# Fitting a nanobody to a charged patch on a DUF1488 protein

A surface that mixes charge and grease poses an awkward problem for a binder. Charged groups are costly to pull out of water unless they find partners, while aromatic rings favor being covered. The site on our target, a DUF1488 domain-containing protein from Alphaproteobacteria, has both, with basic and acidic side chains beside tryptophan, tyrosine and phenylalanine.

The target sequence is: MPLVVDGKAKAVAHGELRAIGFWMIVKDASPIRPVRVFVSYEALAQLDPFDIRDLASAFEHFERFRARIEAAASDKFDRAGPDAEKYEGMPTIRLTTNDPI

The starting binder, a nanobody (VHH), is: QVQLVESGGGLVQPGGSLRLSCAASGFNFRDYLMNWVRQPPGKGLEWVSDINNYNDDTTYVDSVEGRFTIIRDNDKKMVYLQMTSLKTEDTAVYYCAKDIPRGRHLFFTHEGQGTQVTVSS

Residues are numbered sequentially along each chain, not by an antibody scheme. Every structure and outcome here is a computer model's prediction, and none has been tested in the lab. Each mutant is made from the incumbent, the best design so far, and mutations always refer to the binder.

## 1. R104S

Predicted affinity is about unchanged with R104S. The binder's arginine forms a salt bridge with target D6 and lies against D6 and G7. Serine gives up those contacts but hydrogen-bonds to D6 through both side chain and backbone, which may be a fair exchange. The starting design remains the incumbent.

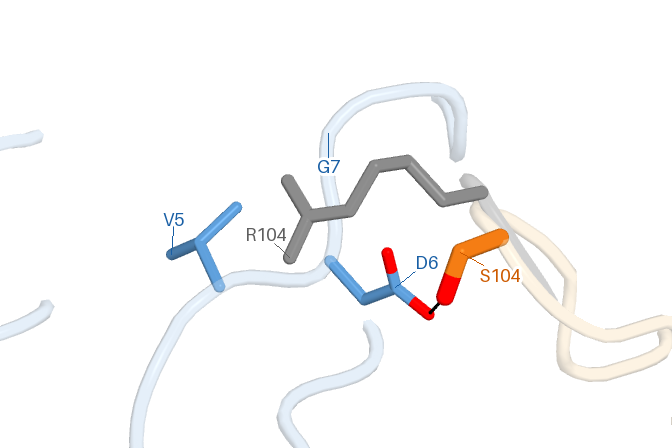
R104S beside target V5, D6 and G7, with the old side chain in gray, the new one in orange and target residues in blue. The close-ups each come from a single predicted structure, whose polar contacts are dashed; a bond that most other predictions lack is treated as absent in the text.

## 2. D99L/I100V/H105R

D99L/I100V/H105R is far less likely to bind, by the model. In the incumbent, D99 pairs with target R36, both D99 and the I100 backbone hydrogen-bond to target W23, and H105 meets target D6 and I32. The mutant cannot be placed reliably. Losing the acid opposite R36 is a plausible cause, though the three mutations are not separated here.

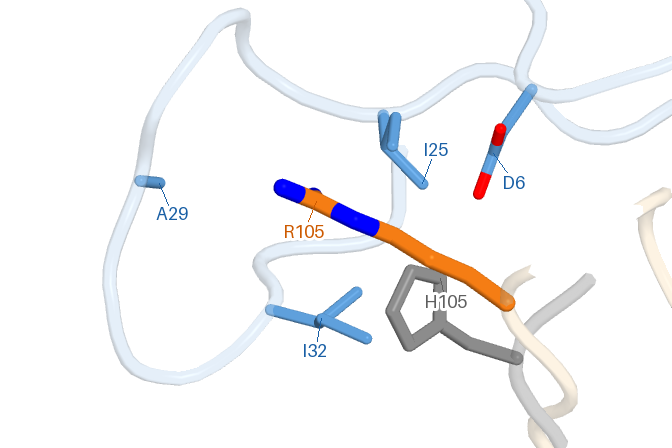
H105R with target D6, I25, A29 and I32.

## 3. N52M

N52M makes a better predicted binder. Asparagine only grazes target A11, whereas methionine rests against target K10. Lysine has a long hydrocarbon stem beneath its charge, and a flexible, nonpolar neighbor probably covers it better than a short amide can. M52 is carried forward in the new incumbent.

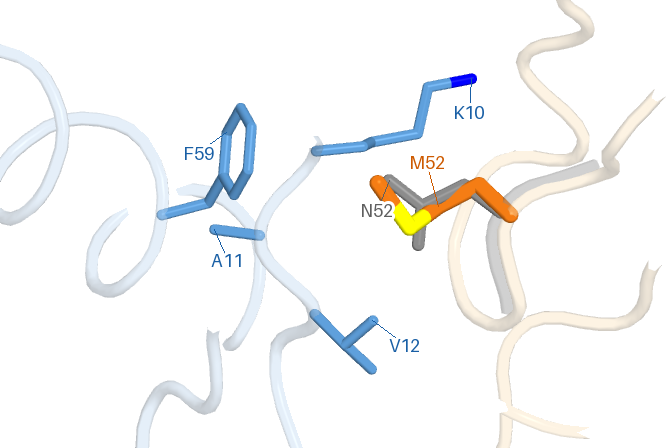
N52M with target K10, A11, V12 and F59.

## 4. D31Q/I100E

With D31Q/I100E, predicted affinity falls sharply. Binder D31 hydrogen-bonds to target H14 and to the backbone of G15 and E16, while the I100 backbone bonds to target W23. The mutant has no dependable binding geometry. Glutamine may be too long for the first network, or glutamate may put a charge in an unsuitable spot. Neither is kept.

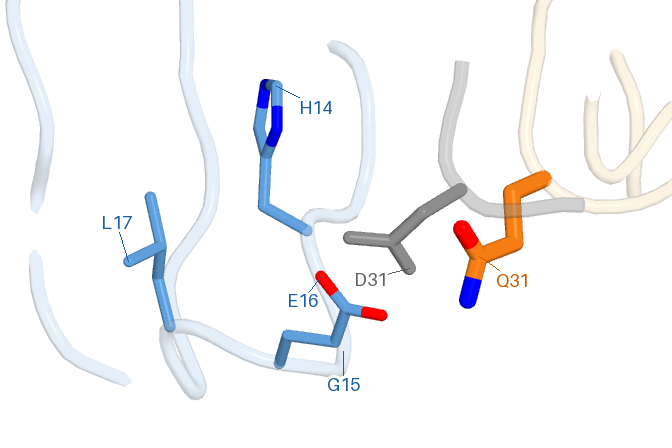
D31Q with target H14, G15, E16 and L17.

## 5. D31H/T59Q/R104Y

D31H/T59Q/R104Y is a much poorer predicted binder. It alters several polar attachments together: binder D31 on target H14 to E16, T59 on target K10, and R104 on target D6. The model finds no convincing placement, so the new contacts are unknown and no single mutation can take the blame. The incumbent stays.

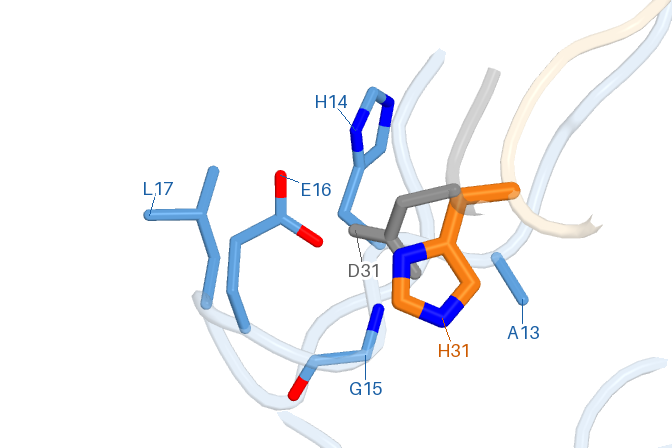
D31H with the target stretch from A13 to L17.

## 6. R104S

R104S, now alongside M52, leaves predicted affinity roughly level. Serine's side chain hydrogen-bonds to target D6 in place of arginine's backbone bonds and packing. Nearby, binder H105 lets go of D6, while R102 gains hydrogen bonds to the backbone of target K8. This loop seems able to trade one attachment for another. The incumbent keeps R104.

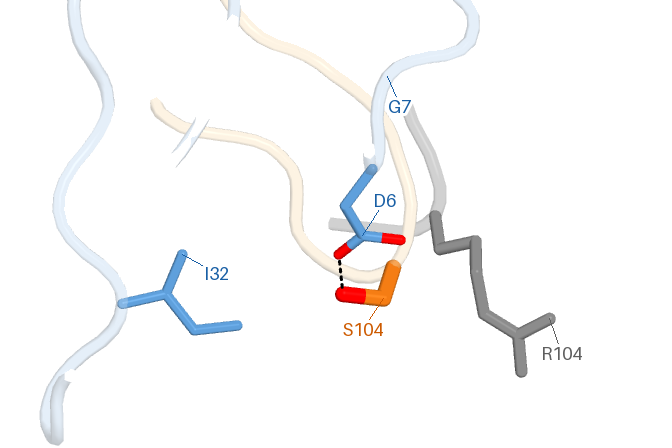
R104S with target D6, G7 and I32.

## 7. G103R

Predicted affinity is lower for G103R. Glycine has little contact with target D6, and arginine adds a salt bridge to it and leans on target I32. Binder D57 and R102 gain contacts too, but R104 and H105 lose hydrogen bonds to D6. Glycine may permit a loop shape worth more than the added contacts, and it stays.

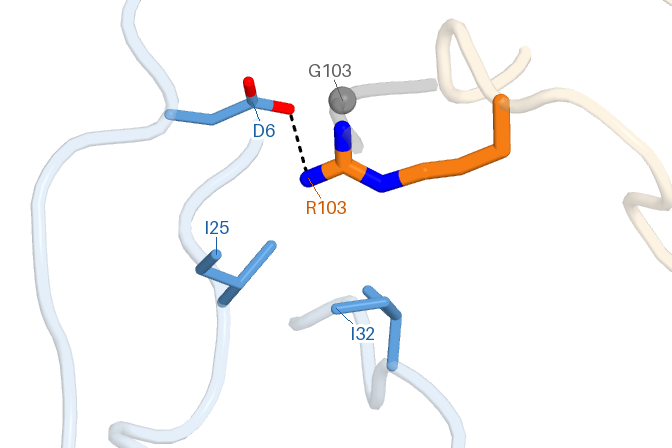
G103R with target D6, I25 and I32, the old binder laid onto the new pose.

## 8. D31Y/M52E/R102K

By the model, D31Y/M52E/R102K is less likely to bind. Tyrosine lies against target G15 and E16 but makes none of aspartate's hydrogen bonds. Binder E52 touches target K10 as methionine does, without forming a salt bridge, and position 102 has only glancing contact either way. The lost bonds at 31 are the most visible suspect, though not an isolated one. The mutant is dropped.

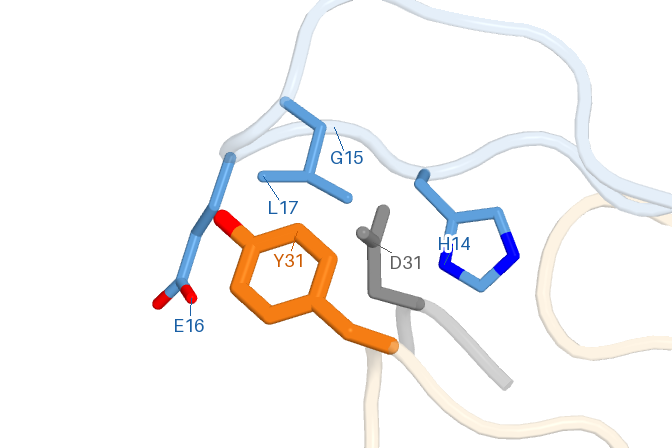
D31Y with target H14, G15, E16 and L17.

## 9. N28D/D50S

Predicted affinity falls steeply with N28D/D50S. In the incumbent, N28 hydrogen-bonds to target E16 and D50 forms a salt bridge with target K10. The mutant's placement is uncertain, but both changes look electrostatically costly: one sets an acid beside an acid, and the other takes a partner from a lysine. Both original residues stay.

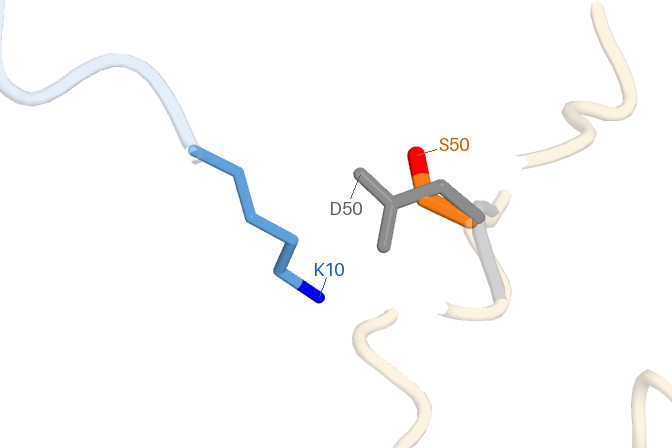
D50S with target K10, the mutant laid onto the earlier design's pose.

## 10. D99I

D99I alone gives a far poorer predicted binder. The aspartate pairs with target R36 and hydrogen-bonds to target Y87. Isoleucine's side chain can do neither, and the model no longer settles on a complex. This points to a need for the carboxylate, and suggests that D99L could have been enough to sink mutant 2.

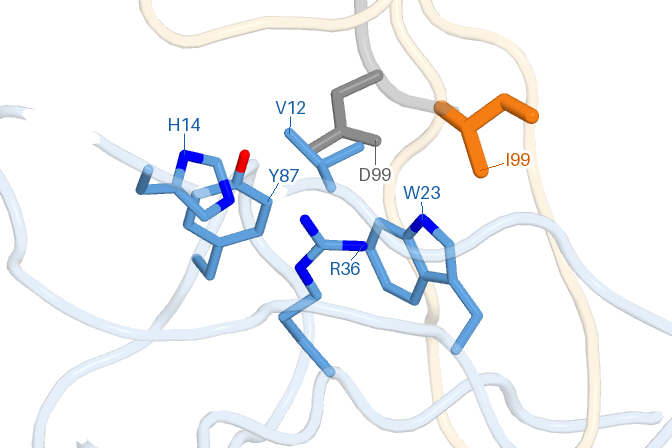
D99I with target W23, R36, Y87 and neighbors, the mutant laid onto the earlier design's pose.

## 11. Y54F/P101M

Predicted affinity rises with Y54F/P101M. Phenylalanine keeps tyrosine's contacts with L55, A56 and F59 on a target helix and adds A13. Methionine keeps proline's contact with target W23 and reaches I25 instead of P34. Binder D99 also settles against W23 and Y32 bonds to target Y87, while I100, R104 and H105 lose some contacts. Both mutations plausibly improve the nonpolar fit, and they enter the incumbent with the credit undivided.

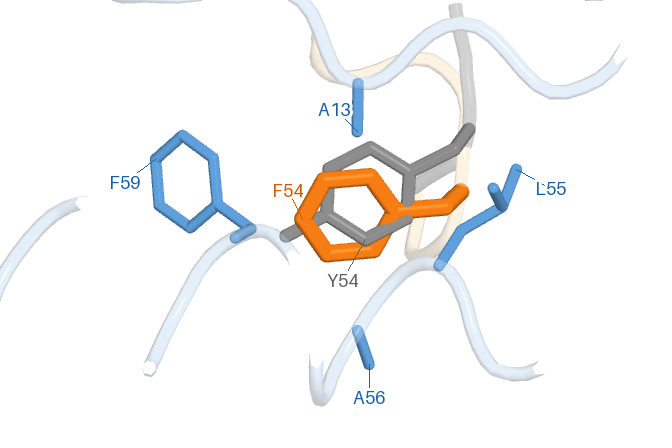
Y54F with target A13, L55, A56 and F59.

## 12. N28Y/D50W/D99M

N28Y/D50W/D99M is much less likely to bind, by the model. It removes the amide that bonds to target E16 and the acids that pair with target K10 and R36. No trustworthy pose emerges. As mutants 9 and 10 also suggest, these polar partnerships seem hard to replace, even with large nonpolar surfaces. The incumbent stands.

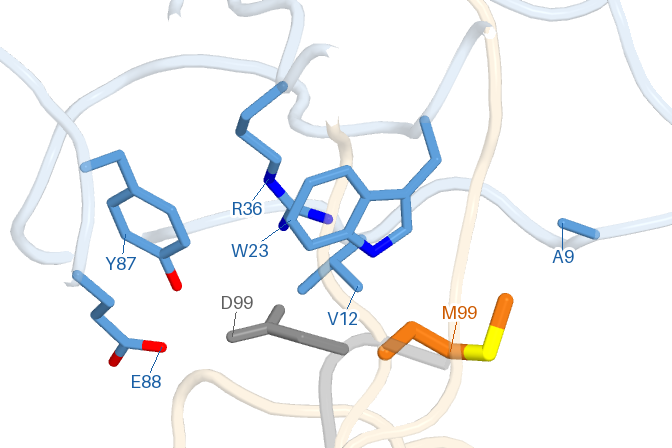
D99M with target W23, R36, Y87, E88 and neighbors, the mutant laid onto the earlier design's pose.

## 13. D31N/R102V

For D31N/R102V, predicted affinity is far lower. Asparagine hydrogen-bonds to target E16 but loses aspartate's grip on the G15 and E16 backbone. Valine keeps arginine's backbone bond to target K8 and loses its contacts with A9. Binder F54 and D99 also shed some packing. A carboxylate may suit backbone NH groups better than a similarly sized amide, although R102V could share the blame. Neither is kept.

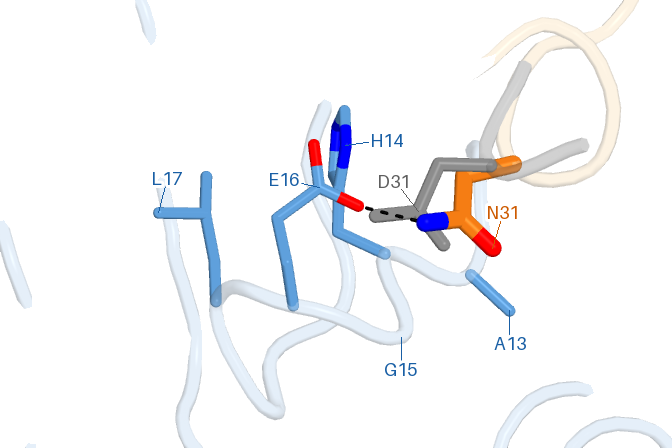
D31N with the target stretch from A13 to L17.

## 14. R104S

On this incumbent, R104S is about as good a predicted binder. The salt bridge to target D6 gives way to hydrogen bonds from serine's side chain and backbone, and binder H105 loses a hydrogen bond to D6. The positive charge again looks dispensable, but with nothing gained, R104 remains.

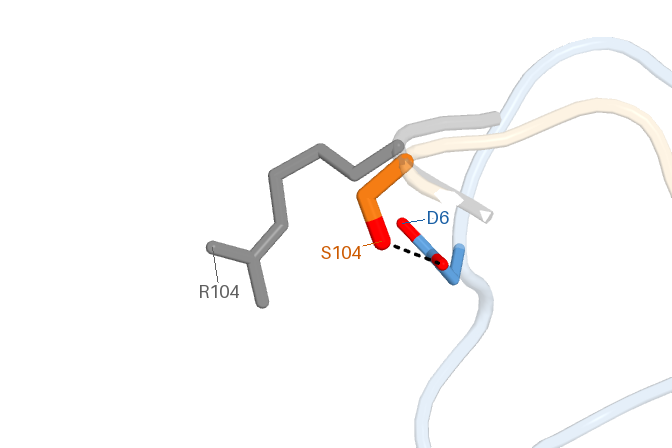
R104S with target D6.

## 15. R30D/T59E/I100V

R30D/T59E/I100V is more likely to bind, by the model. Threonine hardly reaches target K10, whereas glutamate forms salt bridges with both K8 and K10. Position 30 has no lasting target contact before or after, and position 100 only brushes the target. Elsewhere, binder T109 and H110 trade hydrogen bonds with target E88 for packing. T59E offers the clearest explanation, though it is not tested alone. All three join the incumbent.

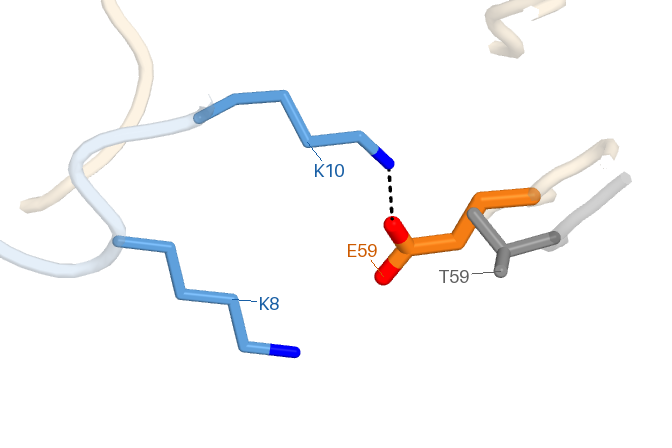
T59E with target K8 and K10.

## 16. M101P

M101P, which restores the starting residue, makes predicted affinity fall a long way. Proline touches target W23 and P34, giving up methionine's contacts with D6 and I25. Despite some new contacts elsewhere, binder Y32 and K98 lose hydrogen bonds to target Y87, and D99 no longer lies against W23. This reversal shows that M101 matters in this background, perhaps by seating its neighbors as well as itself. Methionine stays.

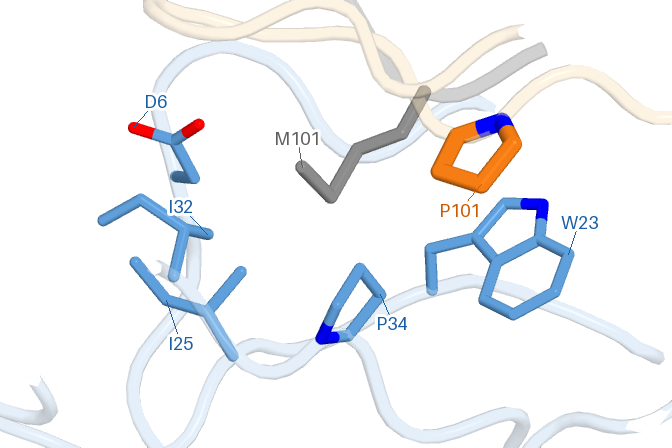
M101P with target D6, W23, I25, I32 and P34.

## What this target wants from a binder

The best design is mutant 15, which carries R30D/N52M/Y54F/T59E/I100V/P101M. It is a far better predicted binder than the start, and the model is confident of its interface.

Its sequence is: QVQLVESGGGLVQPGGSLRLSCAASGFNFDDYLMNWVRQPPGKGLEWVSDIMNFNDDTEYVDSVEGRFTIIRDNDKKMVYLQMTSLKTEDTAVYYCAKDVMRGRHLFFTHEGQGTQVTVSS

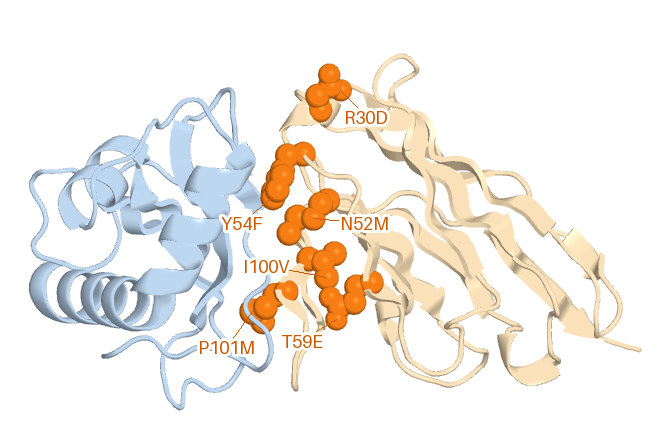
The whole final complex, with the target in pale blue, the binder in pale orange and side chains that differ from the start as orange spheres.

The predictions favor well-placed acids on the binder. The firmest case is D99, opposite target R36 and Y87. D50 and E59 engage the target's lysine-bearing loop at K8 and K10, and D31 holds the backbone of target G15 and E16. Every mutant lacking D31 or D50 has lower predicted affinity, although each carries other mutations too.

Around these charges, the model prefers nonpolar side chains: methionine at 101 against target W23 and I25, and methionine at 52, which first touches target K10 and ends up against F59. Phenylalanine at 54 fits the target's helical patch at L55, A56 and F59, though its own contribution is never isolated. Position 104 is more forgiving, with arginine and serine serving about equally beside target D6.

The predictions argue against hydrophobic replacements for D99, proline at 101 and arginine in place of G103, and more tentatively against disturbing N28, D31 or D50. On this surface, a new contact needs to be weighed against the hydrogen bonds it displaces.